Target, the ascorbate-specific PTS system EIIA component from Negativicutes: MFKELIAKQRVVFADGFDHWEDAIRAAAQPLLRDGAIEESYIDDMIASVNKFGPYIVIAPDVAMPHAQGGNGVKETSISFMKVNRPVSFSASSEHDARLLFVLASIDSNSHLDMLQALVAAISDDNILAQLPNTTCVADLQKMFA

Starting binder, a 63-residue minibinder: MVKVTMSVKDEGGVDVFFKDENGKIYYVFLPYENNDDKTLEEYEEMALDKYLNKPEELTEIEV

Backbone model:
Amino acid sequence: MFKELIAKQRVVFADGFDHWEDAIRAAAQPLLRDGAIEESYIDDMIASVNKFGPYIVIAPDVAMPHAQGGNGVKETSISFMKVNRPVSFSASSEHDARLLFVLASIDSNSHLDMLQALVAAISDDNILAQLPNTTCVADLQKMFA
Amino acid sequence: MVKVTMSVKDEGGVDVFFKDENGKIYYVFLPYENNDDKTLEEYEEMALDKYLNKPEELTEIEV
Repeated sequence: MFKELIAKQRVVFADGFDHWEDAIRAAAQPLLRDGAIEESYIDDMIASVNKFGPYIVIAPDVAMPHAQGGNGVKETSISFMKVNRPVSFSASSEHDARLLFVLASIDSNSHLDMLQALVAAISDDNILAQLPNTTCVADLQKMFA
Repeated sequence: MVKVTMSVKDEGGVDVFFKDENGKIYYVFLPYENNDDKTLEEYEEMALDKYLNKPEELTEIEV
């Protein structure tokens, strides 16, 4: 997964955001640039968090911004962003995250496939501990050489 | 000790992934029930209970 993200230039590094909406928009930019998603999908992801709360926090320090439907998705795709200052998705610090994986899925089968790929990628405790220390693409390249 | 690795509140239910002490990853989908007001933590508890009491209902994920 990470080798593909690096090759497709779908990795973002940021210092911090005052508002989680801006973090979601920044994390989604490589997918928007590539035409994998439309702007409306980014709007839908933000609307989903406002409607349903911080459900996108899927593990400690990990958020997976996604919308509940595939509107505005042209290609099942994923991007990764590491933020130096944790992004706060609620008043509770248990919803803070430095690792954001934007997920866009055309259908339910590809959605489950992407979830399985993501869990496989972050299941290594060593990888999960090292990802927050990365600050550039070269750091990721060294982890996955 | 078994630990939840990832849980995702999706359309129709919750996808729960967890790792056992041997490093194996398991998956279960827990549908929402009628008039469902369960928290994500309650769904995680249900998934861990299935691991302990009904392991045949889980799917092993190869990593």

The site combined the target's helical stretch from His111 to Asp125 with loop residues including Tyr55, Ile58, Met64, His66 and Gln68. The binder met it mainly with three strands and a C-terminal loop. All structures and binding outcomes here came from computation, not measurement. Each mutant was made from the best binder so far, the incumbent.

S7T changed a first-strand serine whose backbone hydrogen-bonded to the backbone of target Ile58. On this prediction, it made binding stronger, and it was kept. Thr7 preserved the bond, so the contacts did not explain the gain, though threonine generally suits strands.

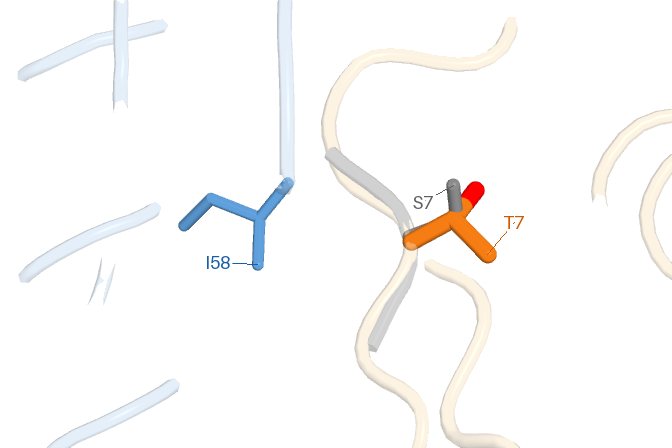
S7T beside target Ile58, with the old side chain gray, the new one orange and target residues blue. Throughout, dashed lines are the polar contacts of just the one model drawn; the text counts only contacts that most of the models share.

V8L and K9R came together. Val8 had rested against target Ile58 and Met64, while Lys9 touched target Tyr55 and made a backbone hydrogen bond to His66. With both in the binder, predicted affinity fell. The complex could not be modelled reliably, leaving open whether either bulkier side chain was at fault.

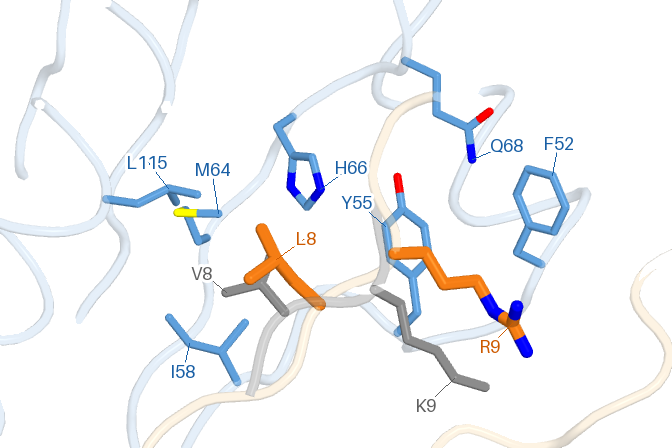
V8L and K9R among target Tyr55, Ile58, Met64 and His66.

T5V replaced a threonine that only grazed target Ala59, Val119, Ile122 and Ser123. When it was applied, computed binding went up, and it was carried forward. Val5 settled against Ser123. Trading a hydroxyl for a methyl probably suited these largely nonpolar surroundings.

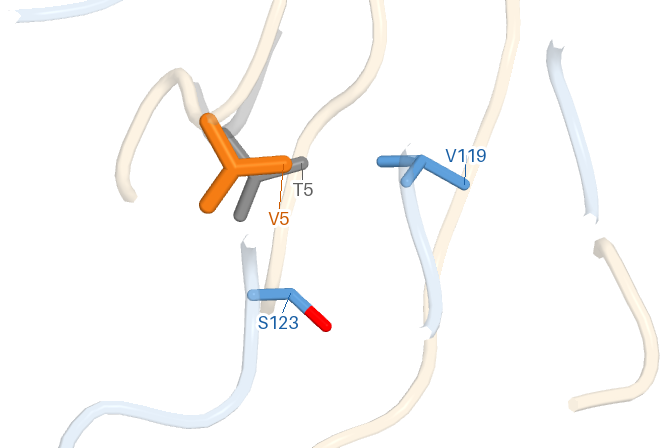
T5V near target Val119 and Ser123.

T7S, E11I and I61V altered the residues that bonded through their backbones to target Ile58 and Gln68, and the one lying against Gln116. The predicted result was a loss relative to the incumbent. Ser7 only brushed Ile58, Ile11 touched Gln68 without the bond, and Val61 still met Gln116. Weaker backbone pairing may have been the cost.

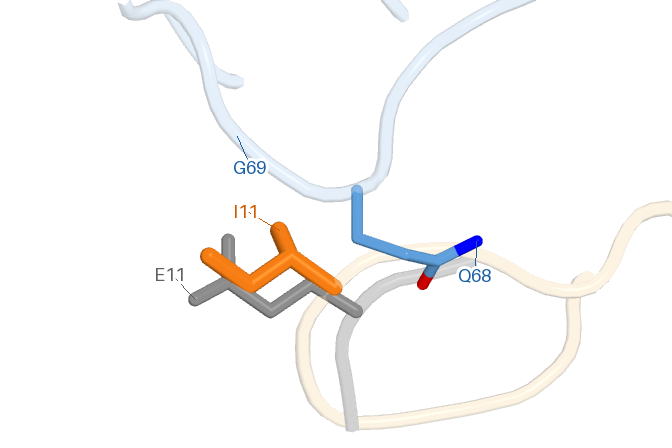
E11I beside target Gln68 and Gly69.

F17L and L40F swapped a ring lying on target Leu115 and Val119 and a helix leucine touching target Tyr55. As a variant of the incumbent, this was predicted to be a far weaker binder. No dependable structure emerged. Lost hydrophobic cover at position 17 or crowding at 40 could have been responsible.

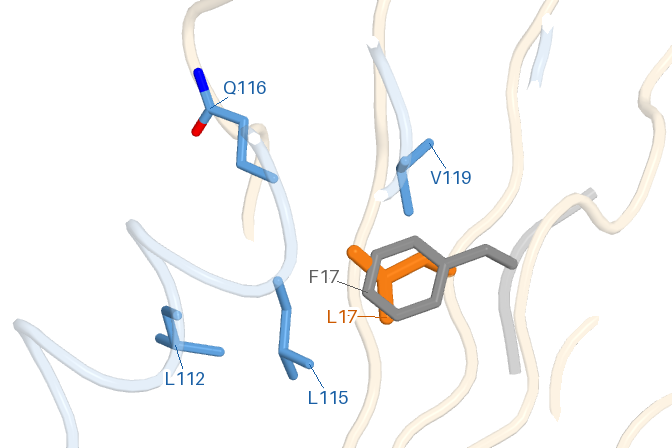
F17L over target Leu112, Leu115, Gln116 and Val119.

D10E, E11I and I25N were combined. Asp10 had hydrogen-bonded to target His66 and His111, Glu11's backbone to Gln68, and Ile25 had touched Val119. The set amounted to a downgrade in modelled binding. Glu10 held His111 but lost His66, Ile11 kept the backbone bond, and Asn25 hardly reached Val119 or Ser123. The shorter aspartate perhaps bridged the histidines better, though its effect was not isolated.

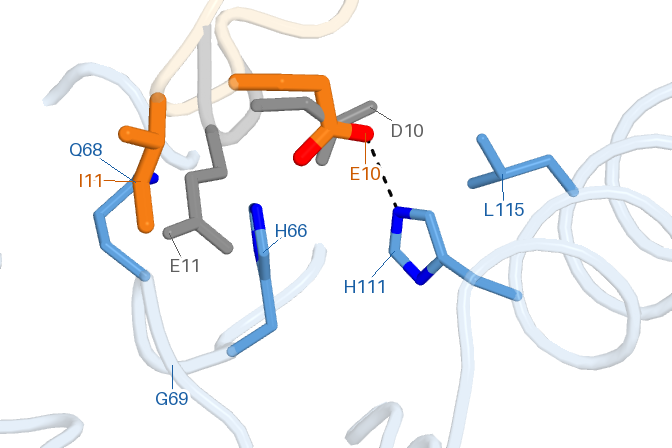
D10E and E11I near target His66, Gln68 and His111.

T7S and D15W changed the residue paired with target Ile58 and an aspartate lying against Leu115. On this prediction, they made binding about the same, and the incumbent stayed. Ser7 kept its bond and Trp15 covered both Leu112 and Leu115. Binder Lys9, however, lost target Phe52 and His66, possibly offsetting the added hydrophobic contact.

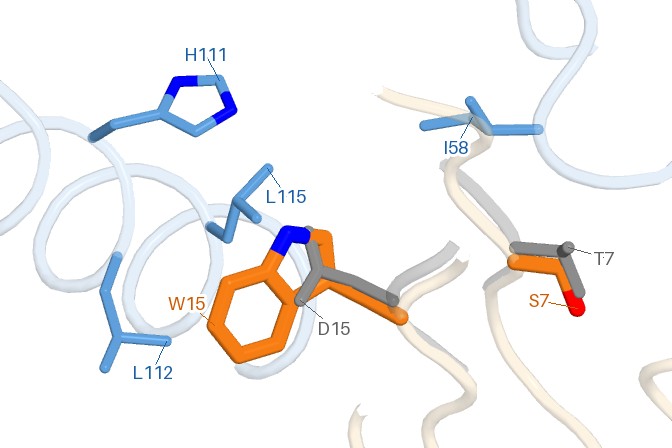
D15W and T7S with target Ile58, Leu112 and Leu115.

F17W and Y27G replaced the rings resting on target Leu115 and Val119, and on Leu112, respectively. With these in place, predicted affinity fell. Trp17 touched Leu112, Gln116 and Val119 but left Leu115, Gly27 made no lasting contact, and binder Lys9 lost its backbone bonds to the target. Glycine removes packing surface and tends to destabilize strands, so the tryptophan was not necessarily to blame.

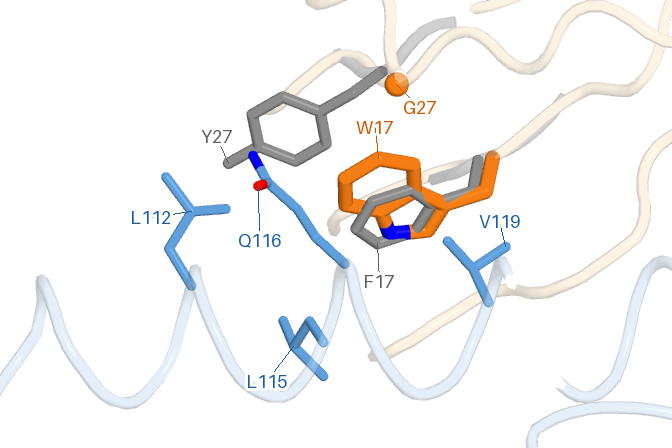
F17W and Y27G facing target Leu112, Leu115, Gln116 and Val119.

K9Q was paired with D15W. Lys9 had touched target Phe52 and Tyr55, with backbone bonds to His66 and Gln68, and Asp15 had touched Leu115. Once both were applied, computed binding stayed roughly flat, and neither was kept. Gln9 retained only Tyr55, while Trp15 again spanned Leu112 and Leu115. The extra leucine contact again brought no net benefit.

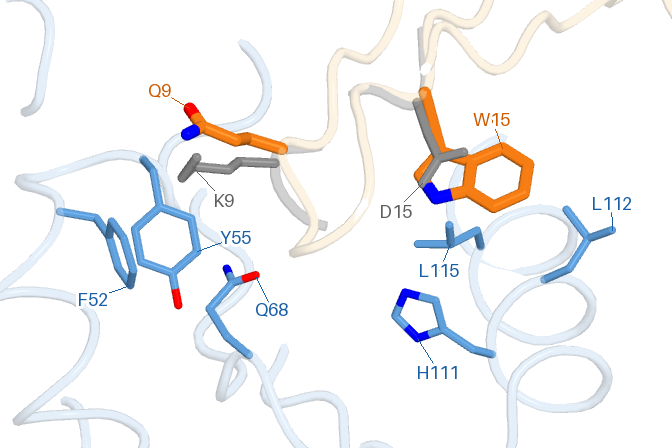
K9Q and D15W with target Phe52, Tyr55, Leu112 and Leu115.

D15W, I25N and I61V changed residues touching target Leu115, Val119 and Gln116, respectively. The predicted result was a gain over the incumbent, and all three were adopted. Trp15 covered both leucines, Asn25 hydrogen-bonded to Ser123, and Val61 reached Val119 as well as Gln116. Binder Lys3 gained a salt bridge to target Asp125, although Lys9 lost its backbone bonds. Each mutation had appeared in an unimproved mutant, so the combination may have seated the binder better along the helix.

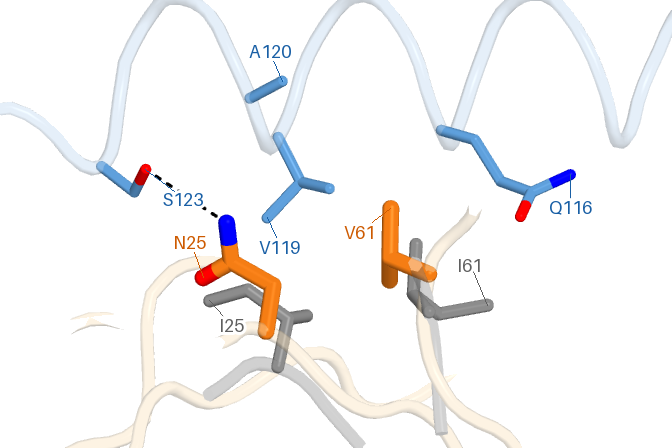
I25N and I61V near target Gln116, Val119 and Ser123.

E11D and V61I altered the glutamate whose backbone bonded to target Gln68 and the valine against Gln116 and Val119. This variant was a weaker binder in the model. Asp11 kept the bond, but Ile61 only skimmed its partners, and the bonds from binder Asn25 to Ser123 and binder Glu62 to Gln116 disappeared. The larger side chain at 61 may have disturbed this particular arrangement.

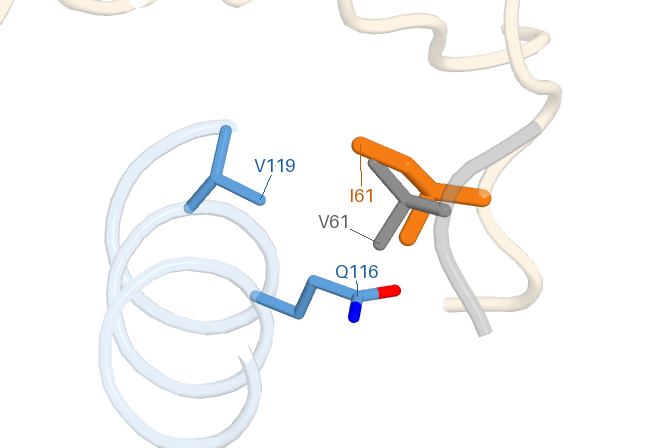
V61I beside target Gln116 and Val119.

T7S and E11I were tried as a pair, at the positions with backbone bonds to target Ile58 and Gln68. They proved a large downgrade to predicted binding. The model gave no trustworthy placement for the binder. Every mutant carrying E11I had lost ground, suggesting that isoleucine suited this loop poorly, though it was never tested alone.

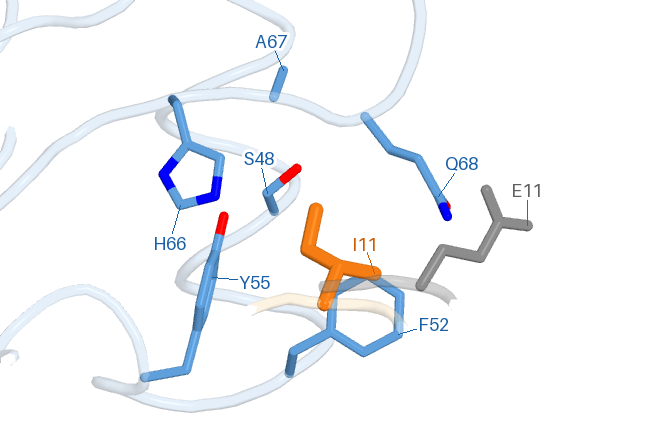
E11I near target Phe52, Tyr55, His66 and Gln68.

V28I and E62K changed a valine with no persistent target contact and a glutamate whose backbone bonded to target Gln116. On this prediction, they made binding stronger, and both were retained. Ile28 stayed off the target and Lys62 kept the bond, so the contacts offered no explanation. A positive charge near target Asp113 might have helped, but no salt bridge appeared.

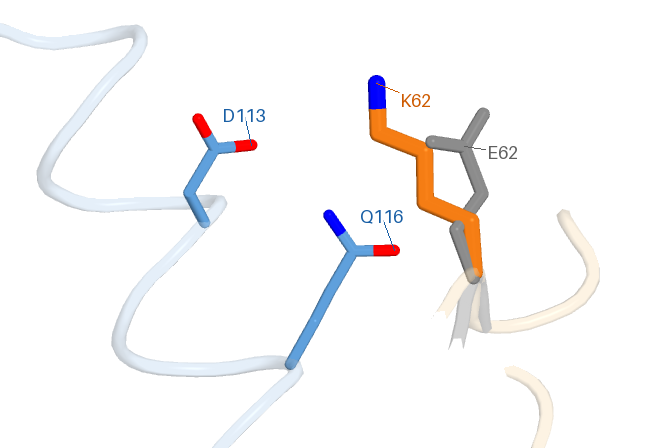
E62K near target Asp113 and Gln116.

K9Q, on its own, replaced a lysine that now touched only target Tyr55. With it in the binder, predicted affinity held, and Lys9 stayed. Gln9 kept Tyr55 and added a backbone bond to Gln68. The positive charge therefore seemed dispensable.

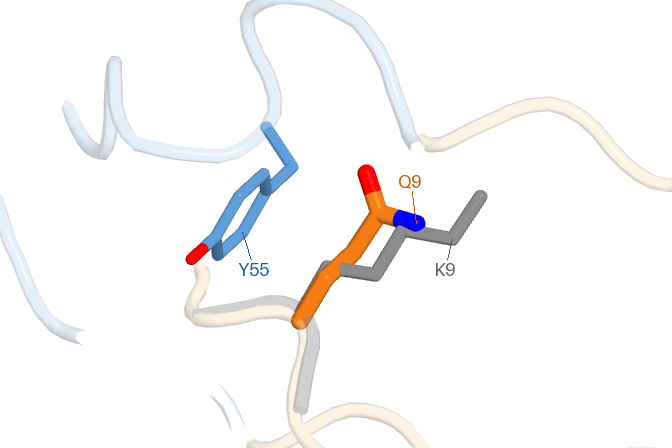
K9Q against target Tyr55.

T7S and F18L changed the residue paired with target Ile58 and a phenylalanine without stable target contact. When they were applied, computed binding went up, and the mutant became the incumbent. Ser7 kept the bond and Leu18 remained off the interface. Binder Phe17 gained target Gln116, while binder Val8 lost Leu115. Leu18 may have adjusted the sheet from within, but the mutations were not separated.

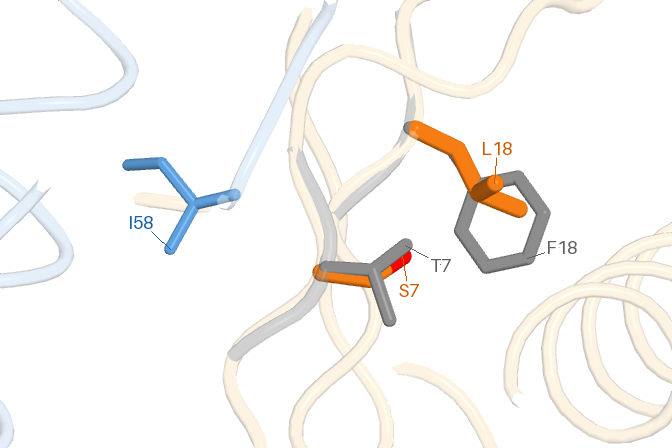
T7S and F18L, with target Ile58.

V8I added a single carbon to the valine nestled against target Ile58 and Met64. The predicted result was a large loss relative to the incumbent. Ile8 touched Met64 and Leu115 but no longer Ile58. The space was probably too tight for anything larger than valine, which would also fit the earlier loss with V8L and K9R.

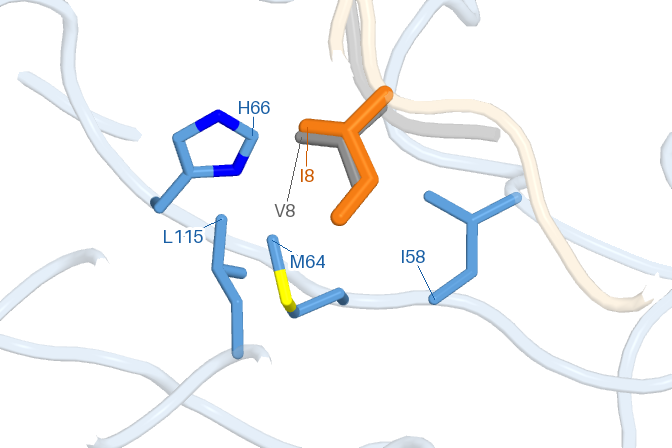
V8I among target Ile58, Met64, His66 and Leu115.

The best design overall carried T5V, D15W, F18L, I25N, V28I, I61V and E62K, with position 7 back at serine. It had a confidently modelled interface and was predicted to bind far better than the start.

Final binder: MVKVVMSVKDEGGVWVFLKDENGKNYYIFLPYENNDDKTLEEYEEMALDKYLNKPEELTEVKV

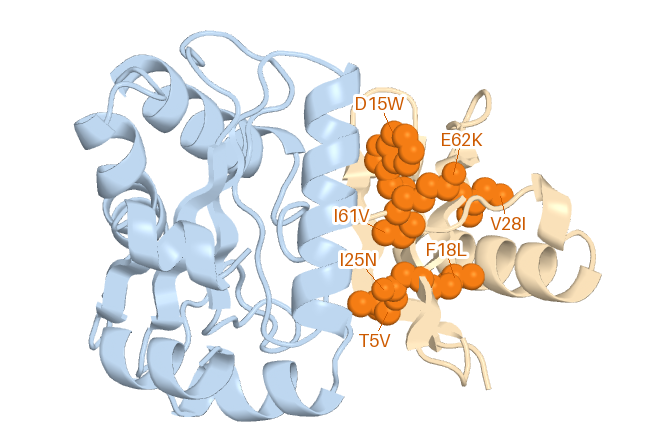
The whole final complex, with the target pale blue, the binder pale orange and side chains that differ from the start as orange spheres.

The predictions favored a first strand that paired its backbone with target Ile58 through serine or threonine at position 7, flanked by nonpolar side chains. Val5 met target Val119, Ile122 and Ser123, the never-mutated Met6 lay among Ile58, Leu115, Leu118, Val119 and Ile122, and compact Val8 fitted against Ile58 and Met64. Asp10 bridged the target's histidines, and position 9 accepted lysine or glutamine.

Along the target helix, the favored design laid aromatic Trp15, Phe17 and Tyr27 across Leu112 to Val119, with a small Val61 alongside. Polar partners lined the edge: Asn25 for target Ser123, Lys19 for Asp125, and the backbone of Lys62 for Gln116. Several of these were supported only in combination. The clearest thing to avoid was extra bulk at position 8. Replacing Asp10, Glu11, Phe17, Tyr27 or Leu40 also accompanied predicted losses, though always together with other mutations.